The target is a DUF4440 domain-containing protein from Bacteroidota, or possibly one domain of it: MKKTIYLYAFLGLFTACVQAQSNTDKKNIETGVGALYAAMVARDGAALQKLTDDKLTYGHSSGTLENKEEYIEAVLKGPFDFFSILPEDQTIAISGDVGIVRHIFVAKGTNDGKDADVRIGVMMTWQKKNNEWRLLARQAYKLM

The starting nanobody, numbered sequentially along its chain: EVQLVESGGGLVQAGGSLRLSCVASGIDLSKIMNAWYRQPPGNERDWVATIVRTTTEYADSVKGRFTVSRDNAKNTLYLQMNSLEPEDTATYYCWDGRSRIWGQGTLVTVSS

This is the structural model for those sequences.
Amino acid sequence: MKKTIYLYAFLGLFTACVQAQSNTDKKNIETGVGALYAAMVARDGAALQKLTDDKLTYGHSSGTLENKEEYIEAVLKGPFDFFSILPEDQTIAISGDVGIVRHIFVAKGTNDGKDADVRIGVMMTWQKKNNEWRLLARQAYKLM
Amino acid sequence: EVQLVESGGGLVQAGGSLRLSCVASGIDLSKIMNAWYRQPPGNERDWVATIVRTTTEYADSVKGRFTVSRDNAKNTLYLQMNSLEPEDTATYYCWDGRSRIWGQGTLVTVSS
């Protein structure tokens, strides 16, 4: 009886600690997504460098796949010029040092100087290294 | 012509509060991303906060202390700064995602 009670109390304390870390990780990834989209709108290459892993793969809904350098170049010099990017209906699942983000990417901007609205699905993989979260992978997909 | 005019900076003691304003003309702030940046003396500009529609995001260094908001009727962006620290000393700029024009900035000095 008493040994069983101590076991449940110990497991309860351990579970509460894991939940608190998971909530902190979700908040840090939310901040990272916001900072990433602010950097994309601002065409802030230095911020994009800090927010992305060196092994980044960045997939577009067209099927085009970019590495980190290609993604940053496309943001800085590409034909899309974003005025705003909003992650709608975002969910974040934490598994250890990996975070899976899903949301609807809602953006306004221009494409080659012509007004363009974007609404696509997005899945991201964020990875924690040295207590910092960085974007490791992003895939966009068309919505029906 | 798009103009962004920041105001509300000044000298404040650590732990104090300030509210910055950015009045926009020539552009409708409600339809685009708006942001606050700051440039500490001798350093590069740093992102502080963003608002898109009603969604806000903050840099880790200011989260919980600063609040960005917008009054669409006045076409004005605000930054409420509480629990100010000497490290918050900087020239503060508003910025919008369409024009990418910087205002003149407003200096905030936090003394210990």
């Amino acid at each position: 009886m008493k040994k069983t009670i101590y076991l449940y109390a110990f497991l309860g304390l351990f579970t509460a600690c894991v939940q608190a870390q998971s909530n902190t990780d979700k908040k840090n990834i939310e901040t990272g997504v916001g900072a990433l989209y602010a950097a994309m709108v601002a065409r802030d290459g230095a911020a994009l460098q800090k927010l992305t892993d060196d092994k980044l793969t960045y997939g577009h809904s067209s099927g085009t796949l970019e590495n980190k350098e290609e993604y940053i170049e496309a943001v800085l010099k590409g034909p899309f010029d974003f005025f705003s990017i909003l992650p709608e209906d975002q969910t974040i699942a934490i598994s250890g040092d990996v975070g899976i983000v899903r949301h609807i990417f809602v953006a306004k901007g221009t494409n080659d100087g012509k007004d363009a609205d974007v609404r696509i699905g997005v899945m991201m993989t964020w990875q924690k290294k040295n207590n910092e979260w960085r974007l490791l992978a992003r895939q966009a997909y068309k919505l029906m | 012509e798009v103009q962004l005019v920041e105001s509300g900076g000044g000298l404040v003691q650590a732990g104090g509060s300030l509210r910055l304003s950015c009045v926009a003309s020539g552009i409708d702030l409600s339809k685009i991303m708006n942001a606050w940046y700051r440039q500490p003396p001798g350093n590069e500009r740093d992102w502080v906060a963003t608002i898109v529609r009603t969604t806000t995001e903050y840099a880790d260094s200011v989260k919980g202390r600063f609040t960005v908001s917008r009054d669409n009727a006045k076409n004005t962006l605000y930054l409420q700064m509480n629990s100010l620290e000497p490290e918050d000393t900087a020239t503060y700029y508003c910025w919008d995602g369409r024009s990418r024009i910087w205002g003149q900035g407003t200096l905030v000095t936090v003394s210990s």

All structures and binding outcomes here are predictions from modeled interfaces, not measurements.

## Step 1: Arg98

Changing the binder's Arg98 to Thr was predicted to weaken binding. This CDR3 arginine had rested against the target's Phe83, whereas the variant could not be placed reliably. Arginine's long chain and flat tip can cover an aromatic ring, and threonine probably lacked the reach. The start remained the running best.

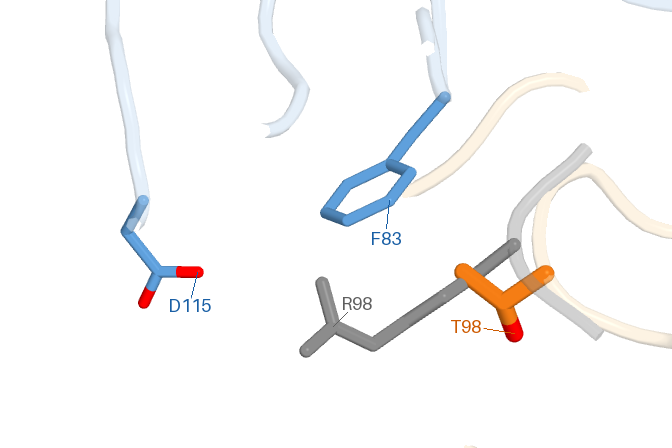
Arg98 to Thr, overlaid on the earlier pose near the target's Phe83 and Asp115, with the old side chain gray, the new one orange and target residues blue. Here and below, any dashes link polar atoms that lie close in one sampled model; the discussion ignores those that don't recur across predictions.

## Step 2: Met33, Trp95 and Gly97

Met33 to Ile, Trp95 to Glu and Gly97 to Leu were together inferior by the score. Met33, in CDR1, had packed against the target's Ala38, Val41 and Ser84 and made a backbone hydrogen bond with Phe83. In CDR3, Trp95 had covered the target's Val41 and Ala42, while Gly97 grazed Val41, Phe82 and Phe83. No dependable binding mode emerged. A carboxylate suits such a nonpolar patch poorly, but no single substitution could be blamed.

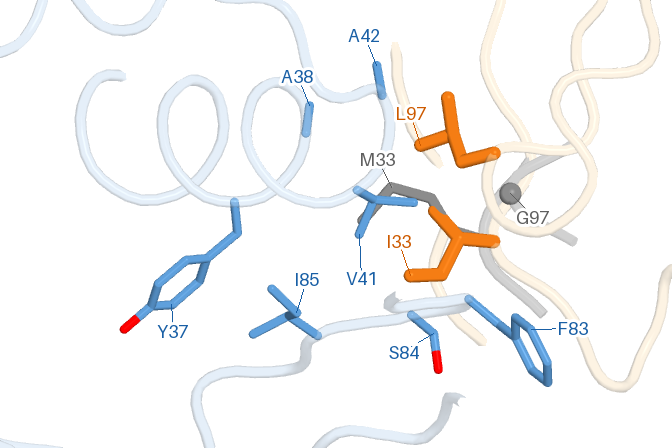
Met33 to Ile and Gly97 to Leu, overlaid on the earlier pose near the target's Ala38, Val41 and Phe83.

## Step 3: Gly97

With Gly97 to Ser alone, the design was expected to be a weaker binder. Glycine's light contacts gave way to an uncertain pose. Perhaps there was no room for a side chain, or the loop needed backbone angles that glycine adopts most easily.

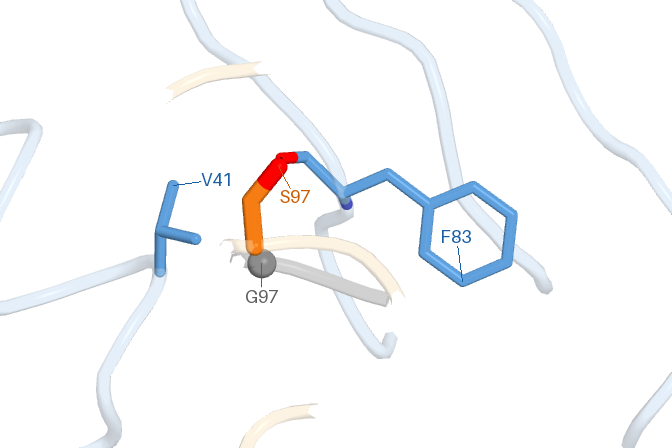
Gly97 to Ser beside the target's Val41 and Phe83.

## Step 4: Thr50, Tyr58 and Gly97

Combining Thr50 to Ser, Tyr58 to His and Gly97 to Glu was predicted to weaken binding. The two CDR2 residues had only brushed the target's Ala38 and Thr31, respectively. The variant's placement was unclear. Losing glycine may have sufficed, given step 3, although the effects were inseparable.

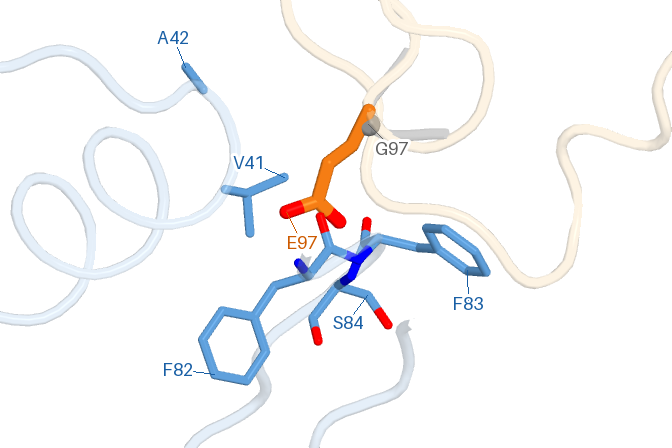
Gly97 to Glu, overlaid on the earlier pose near the target's Val41, Phe82 and Phe83.

## Step 5: Arg53, Thr55 and Gly97

Arg53 to Gln, Thr55 to Tyr and Gly97 to Pro gave a design inferior by the score. In CDR2, Arg53 and Thr55 had both leaned on the target's Leu86, and Arg53 formed a salt bridge with its Glu88. The new contacts could not be established, and the loss of Gly97 again obscured what the other substitutions did.

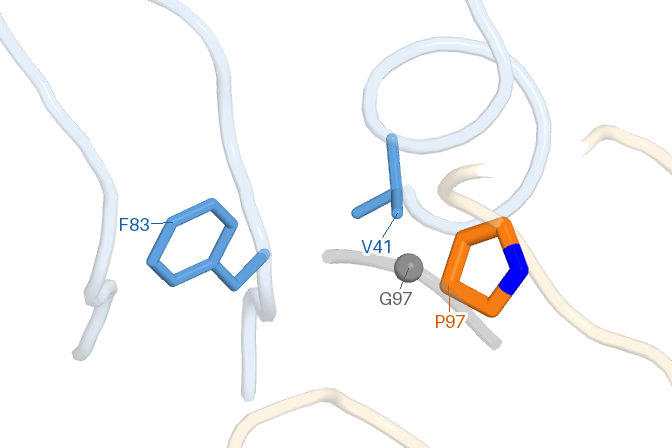
Gly97 to Pro beside the target's Val41 and Phe83.

## Step 6: Arg53

Arg53 to Glu left predicted binding essentially unchanged. Glutamate made no persistent target contact, giving up both the Leu86 packing and the Glu88 salt bridge. That bridge therefore seemed dispensable here, perhaps because water competes well for exposed charges. The substitution was not carried forward.

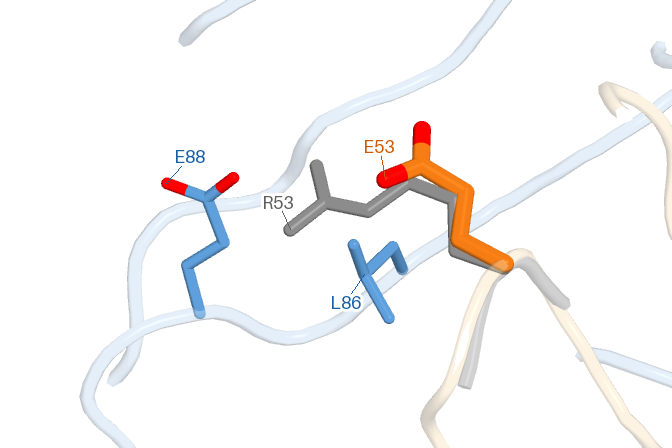
Arg53 to Glu beside the target's Leu86 and Glu88.

## Step 7: Arg53

The Arg53 to Met variant was expected to be a weaker binder. Methionine keeps much of arginine's length without its charge, but no reliable pose was found. The missing salt bridge could hardly be the whole explanation, since glutamate had lacked it too. This position may prefer a charged, readily hydrated side chain.

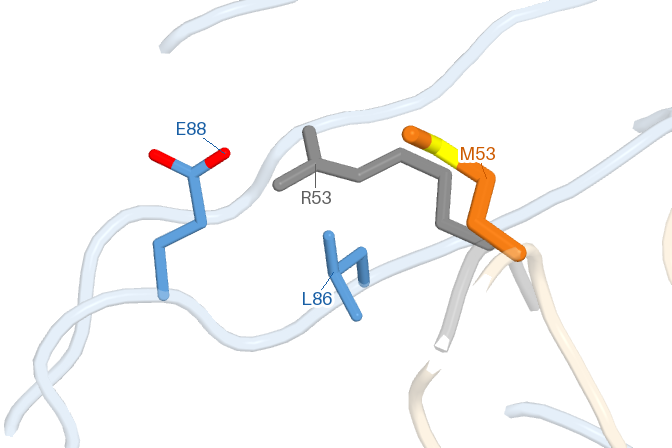
Arg53 to Met beside the target's Leu86 and Glu88.

## Step 8: Met33

Met33 to Gln was predicted to weaken binding, and left the nanobody's position in doubt. Glutamine is close to methionine in size, but its polar amide probably suited the nonpolar surface of the target's Ala38 and Val41 less well.

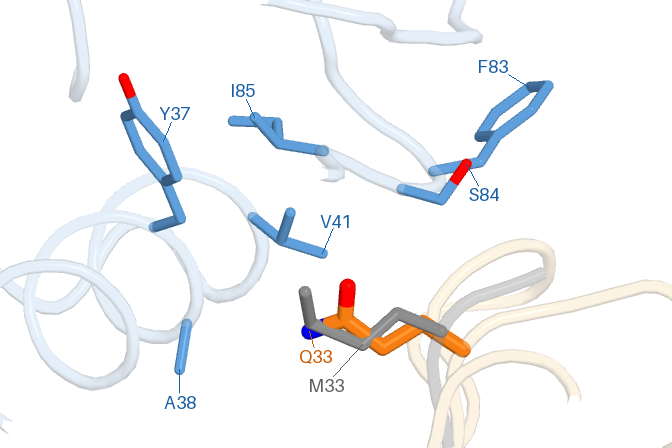
Met33 to Gln among the target's Tyr37, Ala38, Val41, Ser84 and Ile85.

## Step 9: Val52

Val52 to Trp proved inferior by the score. This CDR2 valine had sat against the target's Leu86, while the variant had no trustworthy pose. Both side chains are hydrophobic, so tryptophan's bulk was the likelier problem.

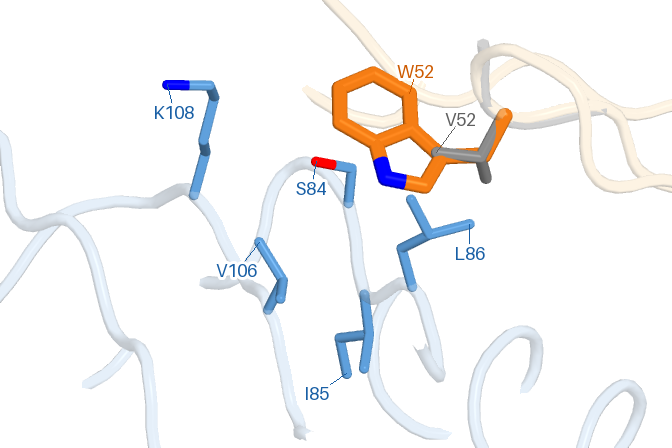
Val52 to Trp, overlaid on the earlier pose near the target's Ser84, Ile85 and Leu86.

## Step 10: Ile32, Thr55 and Tyr58

Ile32 to Tyr, Thr55 to Val and Tyr58 to Ser were together predicted to strengthen binding greatly. In CDR1, Ile32 had only skimmed the target's Phe83 and Ser84, whereas Tyr32 packed against Phe83. Val55 kept the Leu86 contact, with a methyl replacing threonine's hydroxyl. Ser58, like the tyrosine before it, scarcely met the target's Thr31, but the binder's Glu57 now packed there.

Ring-to-ring contact and a more nonpolar partner for Leu86 were plausible contributors, though neither was tested alone. All three substitutions entered the running best.

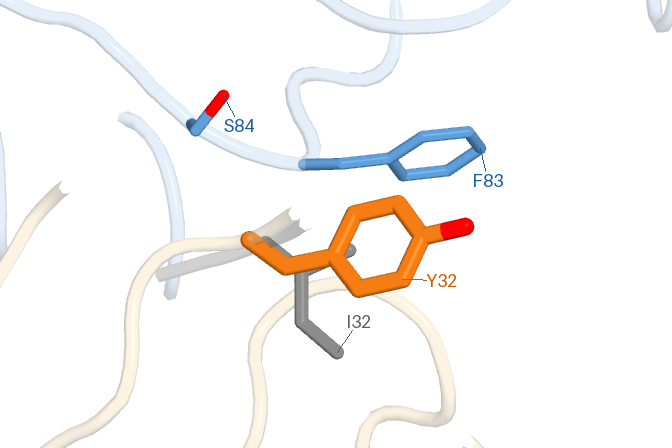
Ile32 to Tyr beside the target's Phe83 and Ser84.

## Step 11: Arg98

Arg98 to His was far inferior to the new running best by the score. The packing on the target's Phe83 gave way to an unresolved pose. Histidine offered a ring but, like threonine, is shorter than arginine and mostly uncharged, suggesting that reach or charge mattered.

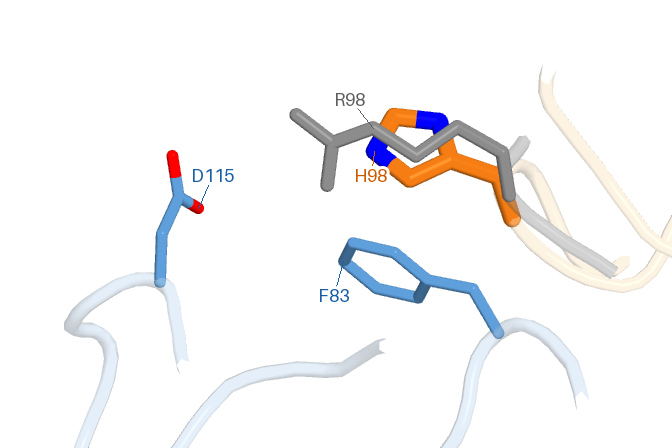
Arg98 to His near the target's Phe83 and Asp115.

## Step 12: Arg53

With Arg53 to Ile, the design was expected to be a much weaker binder. Isoleucine lost the bridge to the target's Glu88 and made only glancing contact with Leu86. As with methionine, a hydrophobic replacement fared poorly, although lost contacts alone could not explain why glutamate had been tolerated in the starting design.

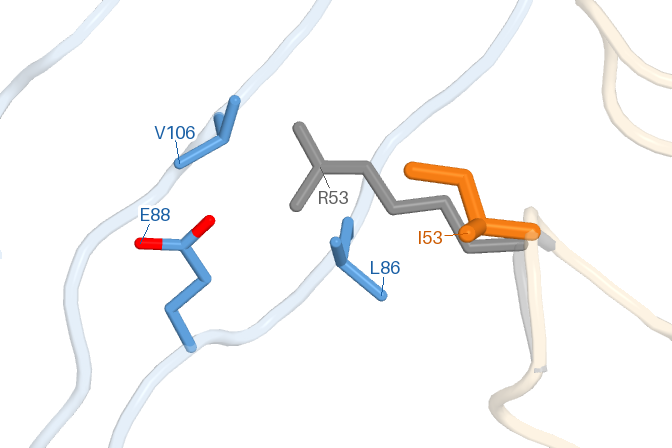
Arg53 to Ile near the target's Leu86, Glu88 and Val106.

## Step 13: Glu57

Glu57 to Phe was predicted to strengthen binding. In CDR2, the glutamate had hydrogen-bonded to the target's Thr31 and packed against Thr31 and Gly34. Phenylalanine gave up Thr31 but spanned Gly34 and Pro87, and the binder's Met33 gained contact with the target's Ile85. Glycine leaves a flat spot on a helix and proline pairs well with aromatic rings, which probably outweighed the lost hydrogen bond. Phe57 joined the running best.

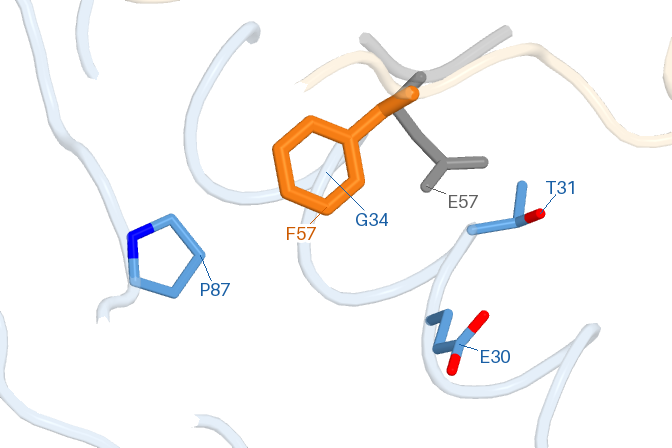
Glu57 to Phe among the target's Glu30, Thr31, Gly34 and Pro87.

## Step 14: Ala59

Ala59 to Trp was superior by the score. Both residues at this CDR2 position merely grazed the target's Thr31, so direct contact did not explain the gain. In the binder's framework, however, Trp47 now packed on Thr31, and Ser61 hydrogen-bonded to Thr31 and to the backbone of the target's Lys27. Trp59 may have acted by repositioning its neighbors, and it was carried forward.

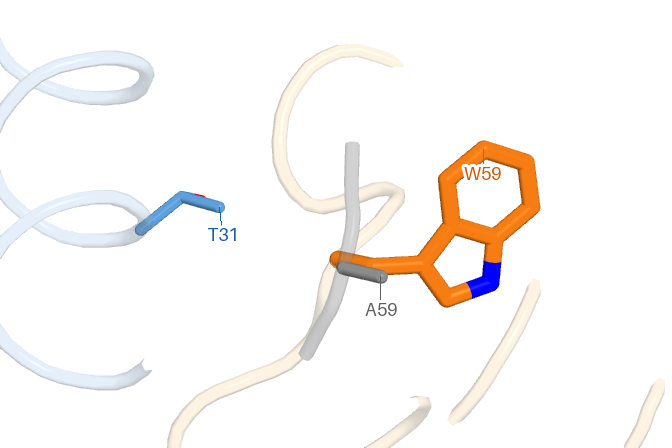
Ala59 to Trp near the target's Thr31.

## Step 15: Arg53, Ser58 and Gly97

Arg53 to Tyr, Ser58 to Gln and Gly97 to Val were jointly predicted to weaken binding sharply. Arg53 had engaged the target's Leu86 and Glu88, Ser58 had by now acquired a backbone hydrogen bond to Thr31, and Gly97 had lain lightly against Val41, Phe82 and Phe83. The variant could not be positioned with confidence. Positions 53 and 97 had each been sensitive alone, so either or both could have contributed.

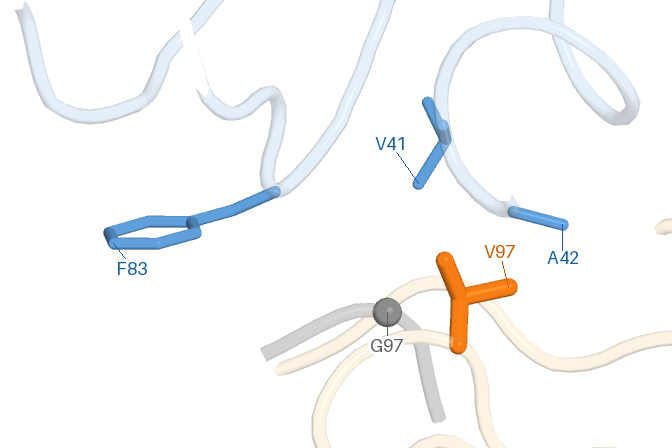
Gly97 to Val beside the target's Val41, Ala42 and Phe83.

## What the predictions favor

The best design came from step 14, carrying Tyr32, Val55, Phe57, Ser58 and Trp59. It was far superior to the start by the score, with a confidently modeled interface.

Its sequence: EVQLVESGGGLVQAGGSLRLSCVASGIDLSKYMNAWYRQPPGNERDWVATIVRTVTFSWDSVKGRFTVSRDNAKNTLYLQMNSLEPEDTATYYCWDGRSRIWGQGTLVTVSS

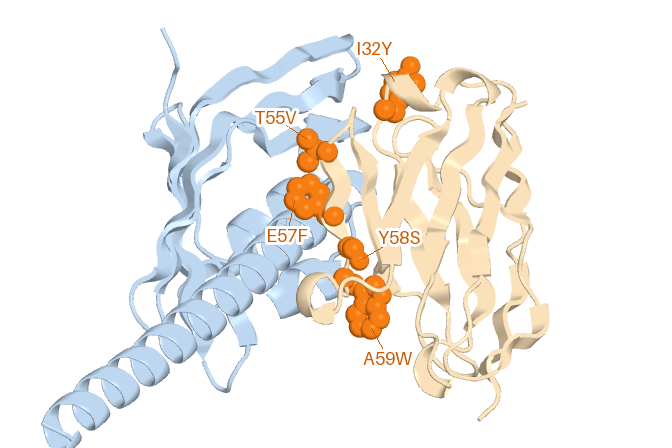
The whole final complex, with the target pale blue, the binder pale orange and side chains that differ from the start as orange spheres.

The predictions favor nonpolar and aromatic coverage of the target's helix and neighboring strand. On the binder, that means flexible, hydrophobic Met33 against Tyr37, Val41, Ser84 and Ile85, Trp47 along the helix from Thr31 to Ala38, and Trp95 over Val41 and Ala42. The target's Phe83 suits Tyr32 and the long Arg98, its Leu86 suits compact Val52 and Val55, and its Gly34 and Pro87 suit the ring of Phe57.

Polar contacts complete the modeled interface. The binder's Ser58 backbone and Ser61 hydrogen-bond to Thr31, with Trp59 perhaps helping indirectly. Its Arg100, never varied, pairs with the target's Asp81 and bonds to the backbone of Val41 and Phe82, despite the like charge of nearby Arg43.

The predictions favor keeping glycine at binder position 97 and a charged residue at 53. They disfavor a polar side chain at 33, a bulky one at 52, a hydrophobic one at 53 and a shorter one at 98.